The target was a DUF3858 domain-containing protein from Flavobacterium.

Target sequence: MLFFLNEKNPFKQEKREYPVDFGFPFAKRYAITITLPDNFEVENLPKSLGLIMEDNLGVFKFDVAVVDKKIQLSMIHQINEAIFPVDKYEMLKEYYKTMIAKQTEKIVLKRI

Starting minibinder sequence: GNKIYEVRVSFTVPLGAGMTAEVPLVFTSRGEPTLQQMINEYENMQNLLLRLLESVPLDREEVKRNMRETLREVIRELEAEFERRRREQ

Modelled complex:
């Protein structure tokens, strides 16, 4: 169920004639901790991923692990330039495609 | 300009079945974000959490209800923070 449907790749155009403008450089960091009860254990976790755009123009980091009945997830999405020229569009599109695909991966738990 | 803006939001979301999620979100930027941008970022986090838990056997209506309640709390906290920043300008 996706009634919060806002995680689509914004760069759907095959070609772009104008720069992409983020307004300003930014970084988002989520540090999610899911506390599991004793009757659940982790069956599968998404694998960690690091992704760096050319010239360090953007960084995506996704780390997840289980420690003592807690699932700890750290995610960083950072854009280091306000404006991406047209010749950087394909790189930016691939970056978002990879990042969004990673964010659709799922945790699998087993009830015990 | 050269100023670094930082918005912090942290909440606990009950998931049901004895599970909870603690979610600190930190947004930093070289320009002033809007209130709506920060609300959207929190909604994006909620969607991420729902996707991560898609295969977990939870009462999905209970989870969504708890997320709506948490979203209302986040909006109020963000509104207060942005009002405070406006008065300091």
């Amino acid at each position: 169920m996706l009634f919060f449907l806002n995680e689509k790749n914004p760069f759907k155009q095959e070609k772009r004639e104008y720069p992409v403008d983020f307004g300003f450089p930014f970084a988002k960091r989520y540090a999610i901790t899911i506390t599991l009860p004793d009757n659940f254990e982790v069956e599968n976790l998404p694998k960690s991923l690091g992704l760096i755009m050319e010239d360090n123009l953007g960084v995506f980091k996704f780390d997840v692990a289980v420690v003592d009945k807690k699932i700890q997830l750290s995610m960083i999405h950072q854009i280091n330039e306000a404006i991406f020229p047209v010749d950087k569009y394909e790189m930016l599109k691939e970056y978002y495609k990879t990042m969004i695909a990673k964010q659709t991966e799922k945790i699998v738990l087993k009830r015990i | 300009g050269n100023k670094i803006y930082e918005v912090r939001v942290s909440f606990t979301v009950p998931l049901g079945a004895g599970m909870t999620a603690e979610v600190p979100l930190v947004f930093t930027s070289r320009g002033e974000p809007t209130l709506q941008q920060m609300i959207n970022e929190y909604e994006n986090m909620q969607n991420l959490l729902l996707r991560l838990l898609e295969s977990v056997p939870l009462d999905r209506e209970e989870v969504k209800r708890n997320m709506r309640e948490t979203l209302r709390e986040v909006i109020r906290e963000l509104e207060a923070e942005f009002e405070r920043r406006r008065r300091e300008q």

All structures and binding outcomes here were predicted by computation, and none was measured in an assay.

The first candidate carried E22→K, which was predicted to be tolerated. This position on the binder's second strand formed a backbone hydrogen bond with target T33 under either charge. Since a candidate had to outperform the template to replace it, the starting design remained the template.

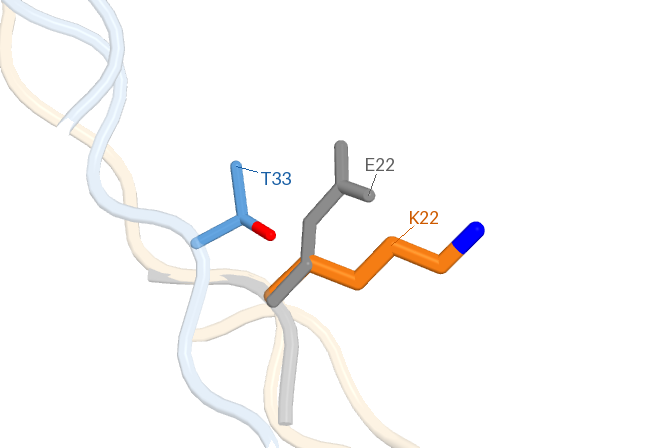
E22→K beside target T33, with the old side chain in gray, the new one in orange and the target in blue. Dashes in these pictures mark polar contacts in a single prediction; the discussion ignores those that don't recur across predictions.

T20→S, on the same strand, left predicted binding about level. Serine lacks threonine's methyl group but kept the backbone hydrogen bond to target T35, suggesting that the methyl contributed little.

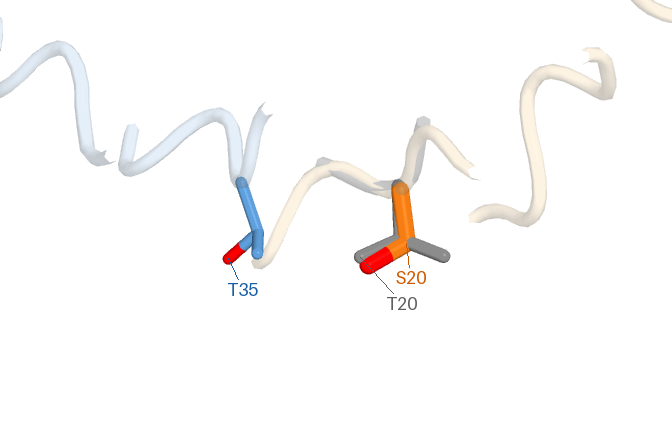
T20→S beside target T35.

N44→R, in the binder's first helix, was neutral in silico. The asparagine had only grazed target N6 and Y30. Arginine formed a salt bridge with target E7 but sat near the like charge of target K28, and binder R51 lost its own bridge to E7. The gain and losses may have cancelled.

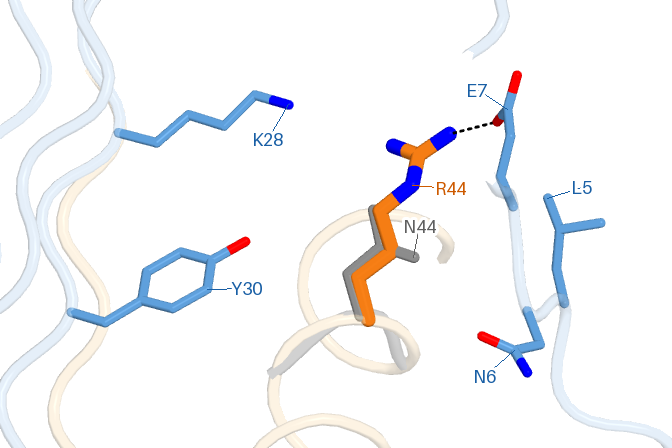
N44→R with target L5, N6, E7, K28 and Y30.

The next candidate combined G18→W and L52→W, and it underperformed in silico. The tryptophan at loop position 18 lay against target P37 and F40. The one in the first helix kept leucine's contacts with target L73 and I107, reached I32 and hydrogen-bonded to the backbone of Q103. However, binder M19 lost target F40 and binder L48 lost target Y30. The large rings may have displaced useful packing, though neither edit could be blamed alone.

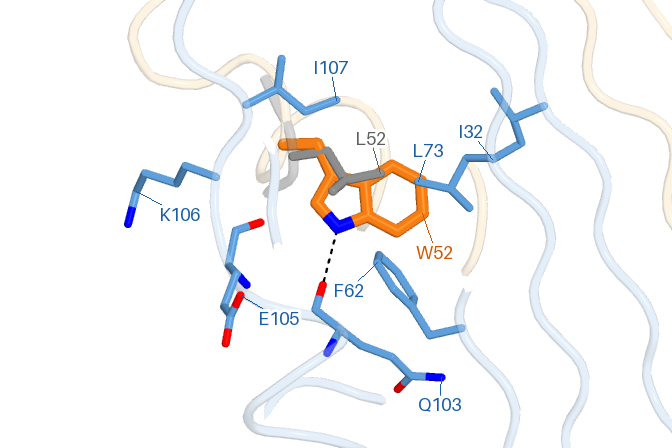
L52→W with target I32, F62, L73, Q103 and I107.

Together, F27→Y and E41→R were predicted to be severely damaging. On the binder's strand, F27 had rested against target F24, F26 and K28, whereas tyrosine only brushed K28. In the helix, E41 had formed a salt bridge with that same lysine. Arginine contacted target R29 and Y30 but put positive charge beside K28. The strand's backbone bonds to target A31 and R29 also disappeared. Lost aromatic packing and charge repulsion were both plausible causes.

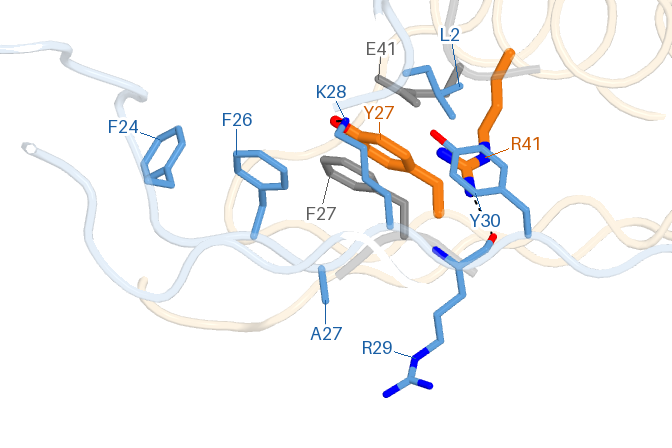
F27→Y and E41→R with target F24, F26, K28, R29 and Y30.

M19→F made little difference to predicted binding. Like methionine, phenylalanine at this strand position contacted target L36, P37, F40 and L109, so the hydrophobic patch appeared to accept either shape.

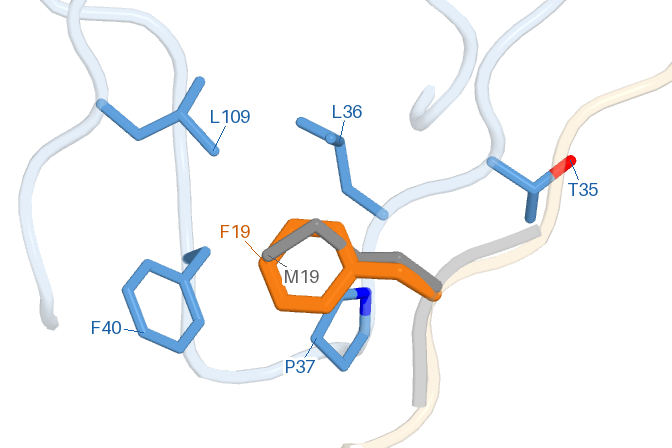
M19→F with target L36, P37, F40 and L109.

With G31→Y, in the loop after the binder's second strand, predicted binding was weaker. Tyrosine settled against target F24, which glycine had hardly reached, but binder F27 lost target F24 and F26, and the backbone bond to target A31 went too. The new ring may have competed with F27, or the loop may have needed glycine's flexibility.

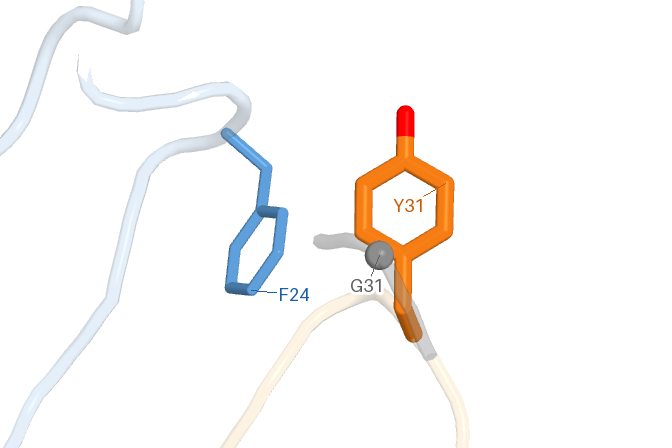
G31→Y beside target F24.

A candidate with E22→V and R51→Y performed on a par with the template in silico. Valine preserved the backbone bond to target T33. In the helix, tyrosine gave up arginine's salt bridge with target E7 and its packing on T104, and only skimmed Q103, E105 and K106. That bridge therefore looked dispensable, at least in this pairing.

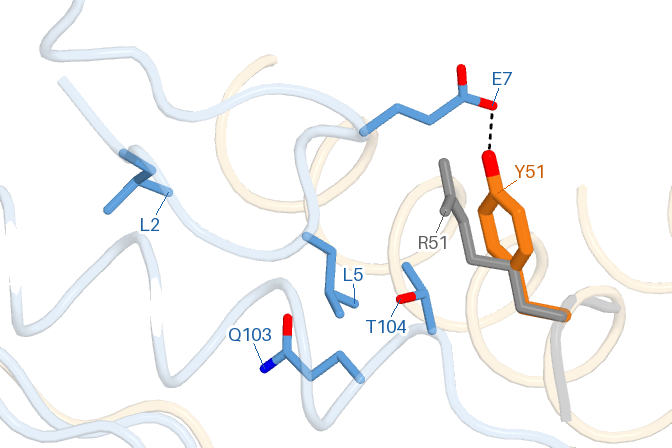
R51→Y with target L5, E7, Q103 and T104.

R68→Q was predicted to be tolerated. Neither side chain at this position in the binder's second helix made lasting contact with the target, and the starting design was still the template.

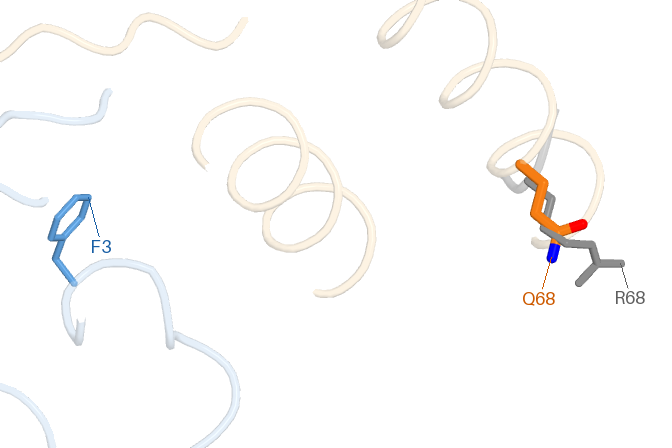
R68→Q with target F3.

The pair M19→I and V23→L, both on the second strand, was predicted to boost binding. Isoleucine retained target L36, P37 and F40 but no longer reached L109. Leucine packed against target I32, which valine had scarcely touched, and binder L48 shifted from target M75 to I32. Better filling around I32 was a possible explanation, but neither edit was tested alone. This candidate became the template.

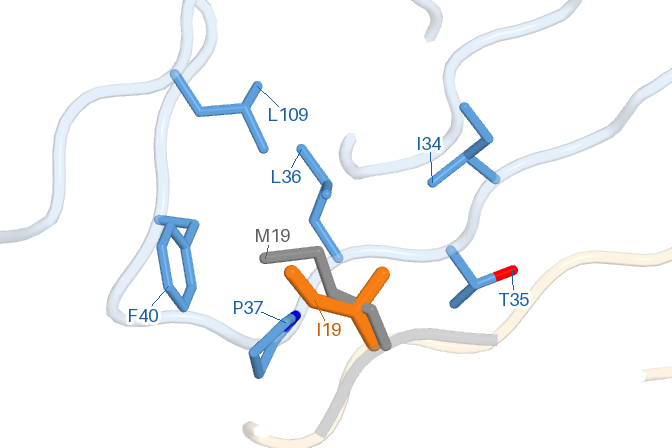
M19→I with target I34, L36, P37, F40 and L109.

Q37→M, in the first helix, brought no clear change in predicted binding and was not kept. Methionine made fuller contact with target F24 than glutamine had, while binder L48 lost target I32 and binder R51 lost its packing on target E7.

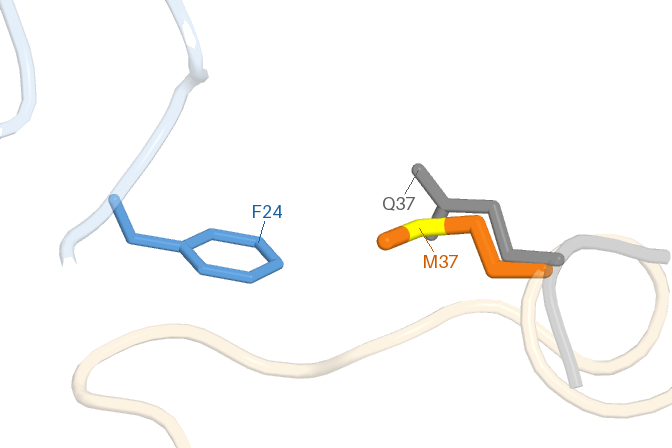
Q37→M beside target F24.

M45→S was predicted to destabilize the complex greatly. From the first helix, methionine had spanned target Y30 and I32. Serine reached only Y30, and binder L48 traded target Y30 for M75. A small polar side chain probably left this hydrophobic part of the interface underfilled.

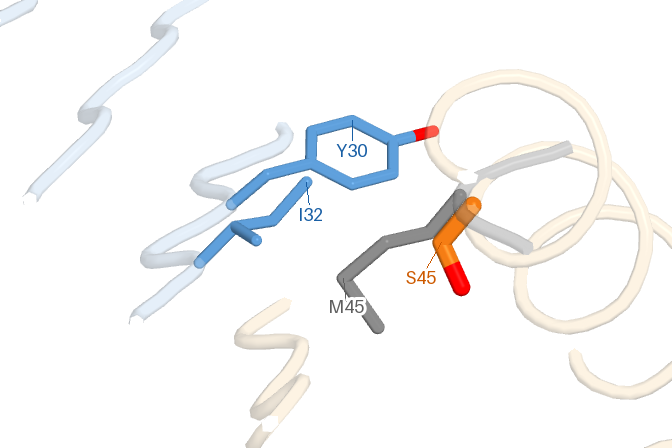
M45→S with target Y30 and I32.

Predicted binding was far weaker with P33→F, in the loop before the first helix. Phenylalanine lay on target F24, which proline had only grazed, while binder F27 lost that residue and binder L23 lost target I32. As at position 31, an added ring seemed to intrude on F27's packing. The loss of proline's rigidity may also have mattered.

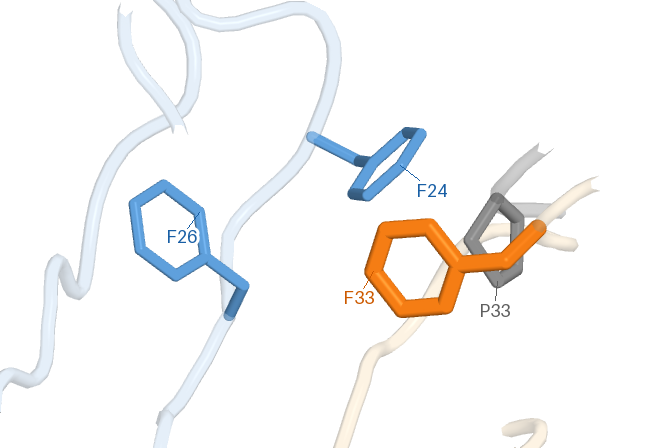
P33→F with target F24 and F26.

L49→P underperformed badly in silico. Leucine had packed against target I34, but the candidate could not be placed reliably on the target, so its contacts were unknown. Proline lacks the backbone NH that a helix needs for hydrogen bonding, and it probably distorted the binder's first helix.

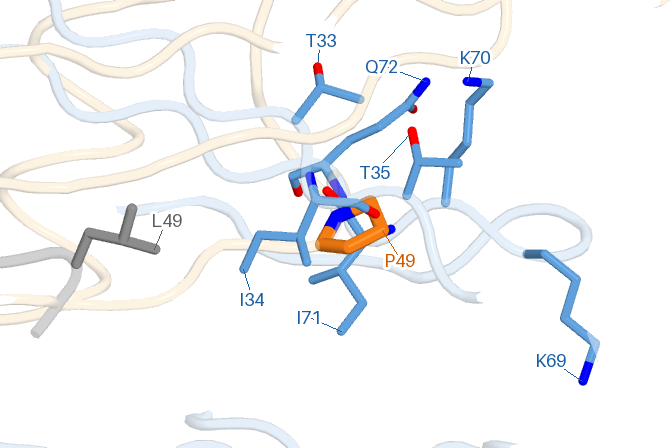
L49→P, overlaid on the template's pose, with target T33, I34, T35 and I71.

E22→Y combined with E32→P was predicted to be tolerated. Tyrosine maintained the backbone bond to target T33, and proline in the loop stayed at the fringe of target F24, as glutamate had. The template was unchanged.

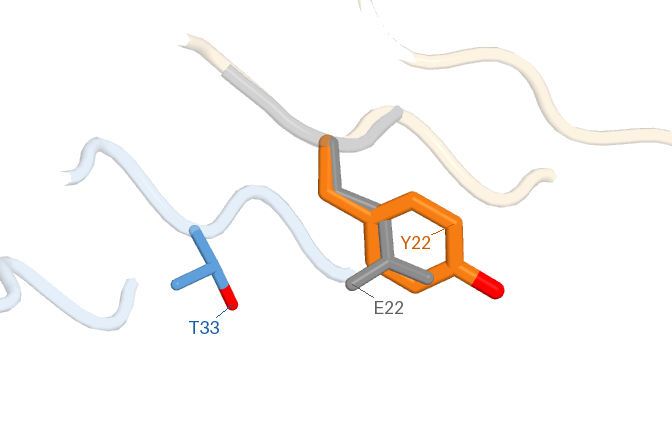
E22→Y beside target T33.

L23→H with E32→V was predicted to diminish binding sharply. Histidine still touched target I32, while valine had no persistent target contact. The binder's strand lost its backbone bonds to target A31 and R29, and binder F27 lost target F24. A polar ring in a hydrophobic spot may have disturbed strand pairing. Position 32 had accepted proline, which made histidine the likelier cause, although the edits were not separated.

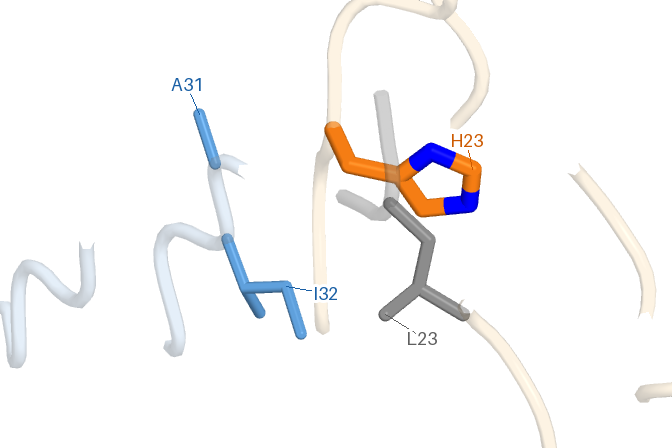
L23→H with target A31 and I32.

E22→V, this time alone, neither strengthened nor weakened predicted binding appreciably and was not retained. The backbone bond to target T33 survived again. Binder L23 and L48 both lost contact with target I32, which cast doubt on how essential those contacts were.

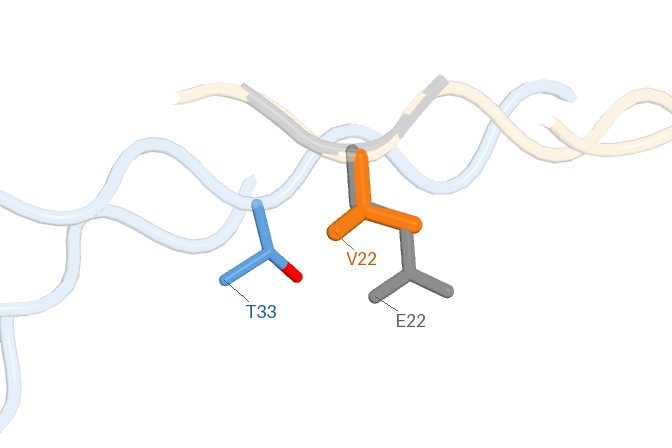
E22→V beside target T33.

The candidate bearing F27→N and L48→V was predicted to bind much more weakly. Asparagine held none of phenylalanine's contacts with target F24, F26 and K28. In the helix, the shorter valine kept target I32 and touched L5 but lost Y30 and Q103. The strand's backbone bond to target A31 was also lost. Both edits removed hydrophobic bulk, and either could have driven the decline.

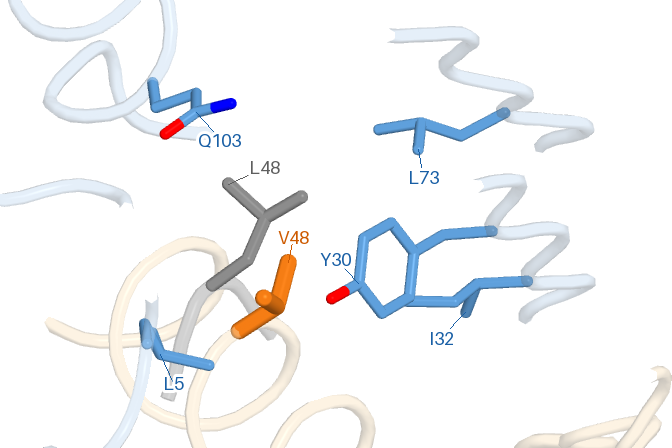
L48→V with target L5, Y30, I32, L73 and Q103.

P24→E, in the middle of the second strand, was predicted to be advantageous. Glutamate kept the backbone bond to target A31 but not proline's packing against it. Binder A21 gained contact with target I34, while binder L23 lost target I32. No new salt bridge accounted for the result. Proline fits poorly within β-strands, so its removal may have allowed more regular pairing. This candidate became the template.

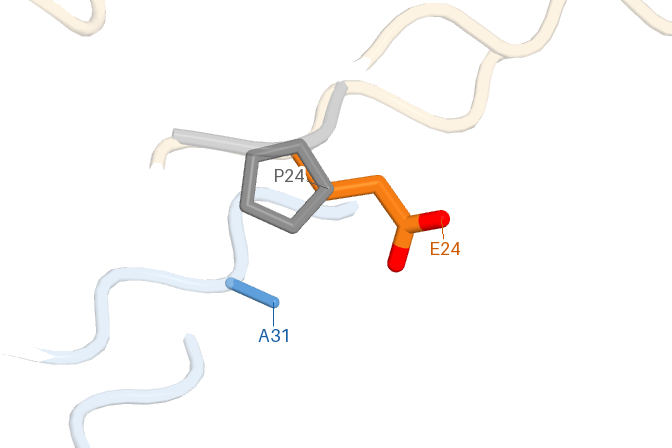
P24→E beside target A31.

That last template was the best design overall. It carried M19→I, V23→L and P24→E, and its predicted binding was far stronger than that of the starting design, with a confidently modelled interface.

Final minibinder sequence: GNKIYEVRVSFTVPLGAGITAELELVFTSRGEPTLQQMINEYENMQNLLLRLLESVPLDREEVKRNMRETLREVIRELEAEFERRRREQ

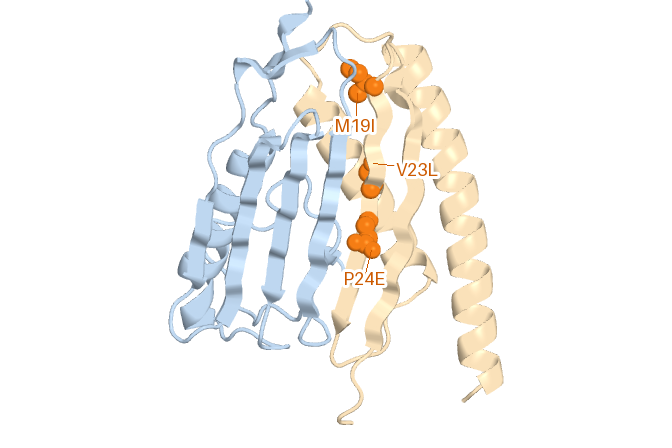
The final complex, with the target in pale blue, the binder in pale orange and the side chains that differ from the start as orange spheres.

Overall, the predictions favored a binder strand paired with the target's through backbone hydrogen bonds, from binder positions 20, 22, 24, 26, 28 and 30 to target T35, T33, A31, R29, A27 and P25. Side-chain identity mattered little where tested at 20 and 22, while glutamate was preferred to proline at 24. Hydrophobic residues lined this pairing in the best design: isoleucine at binder 19 against target L36, P37 and F40, leucine at 23, and phenylalanine at 27 against target F24, F26 and K28.

In the binder's helix, the predictions favored a long nonpolar side chain at 45, with leucines at 48, 49 and 52, together covering target Y30, I32, I34, L73 and I107. Glutamate at binder 41 complemented target K28, whereas the salt bridge to target E7 appeared optional. The predictions disfavored proline at binder 49, serine at 45 and aromatic rings at 31 or 33. On the evidence of paired edits only, they also argued against more polar residues at binder 23 or 27, positive charge at 41, a shorter side chain at 48, and tryptophans at 18 and 52.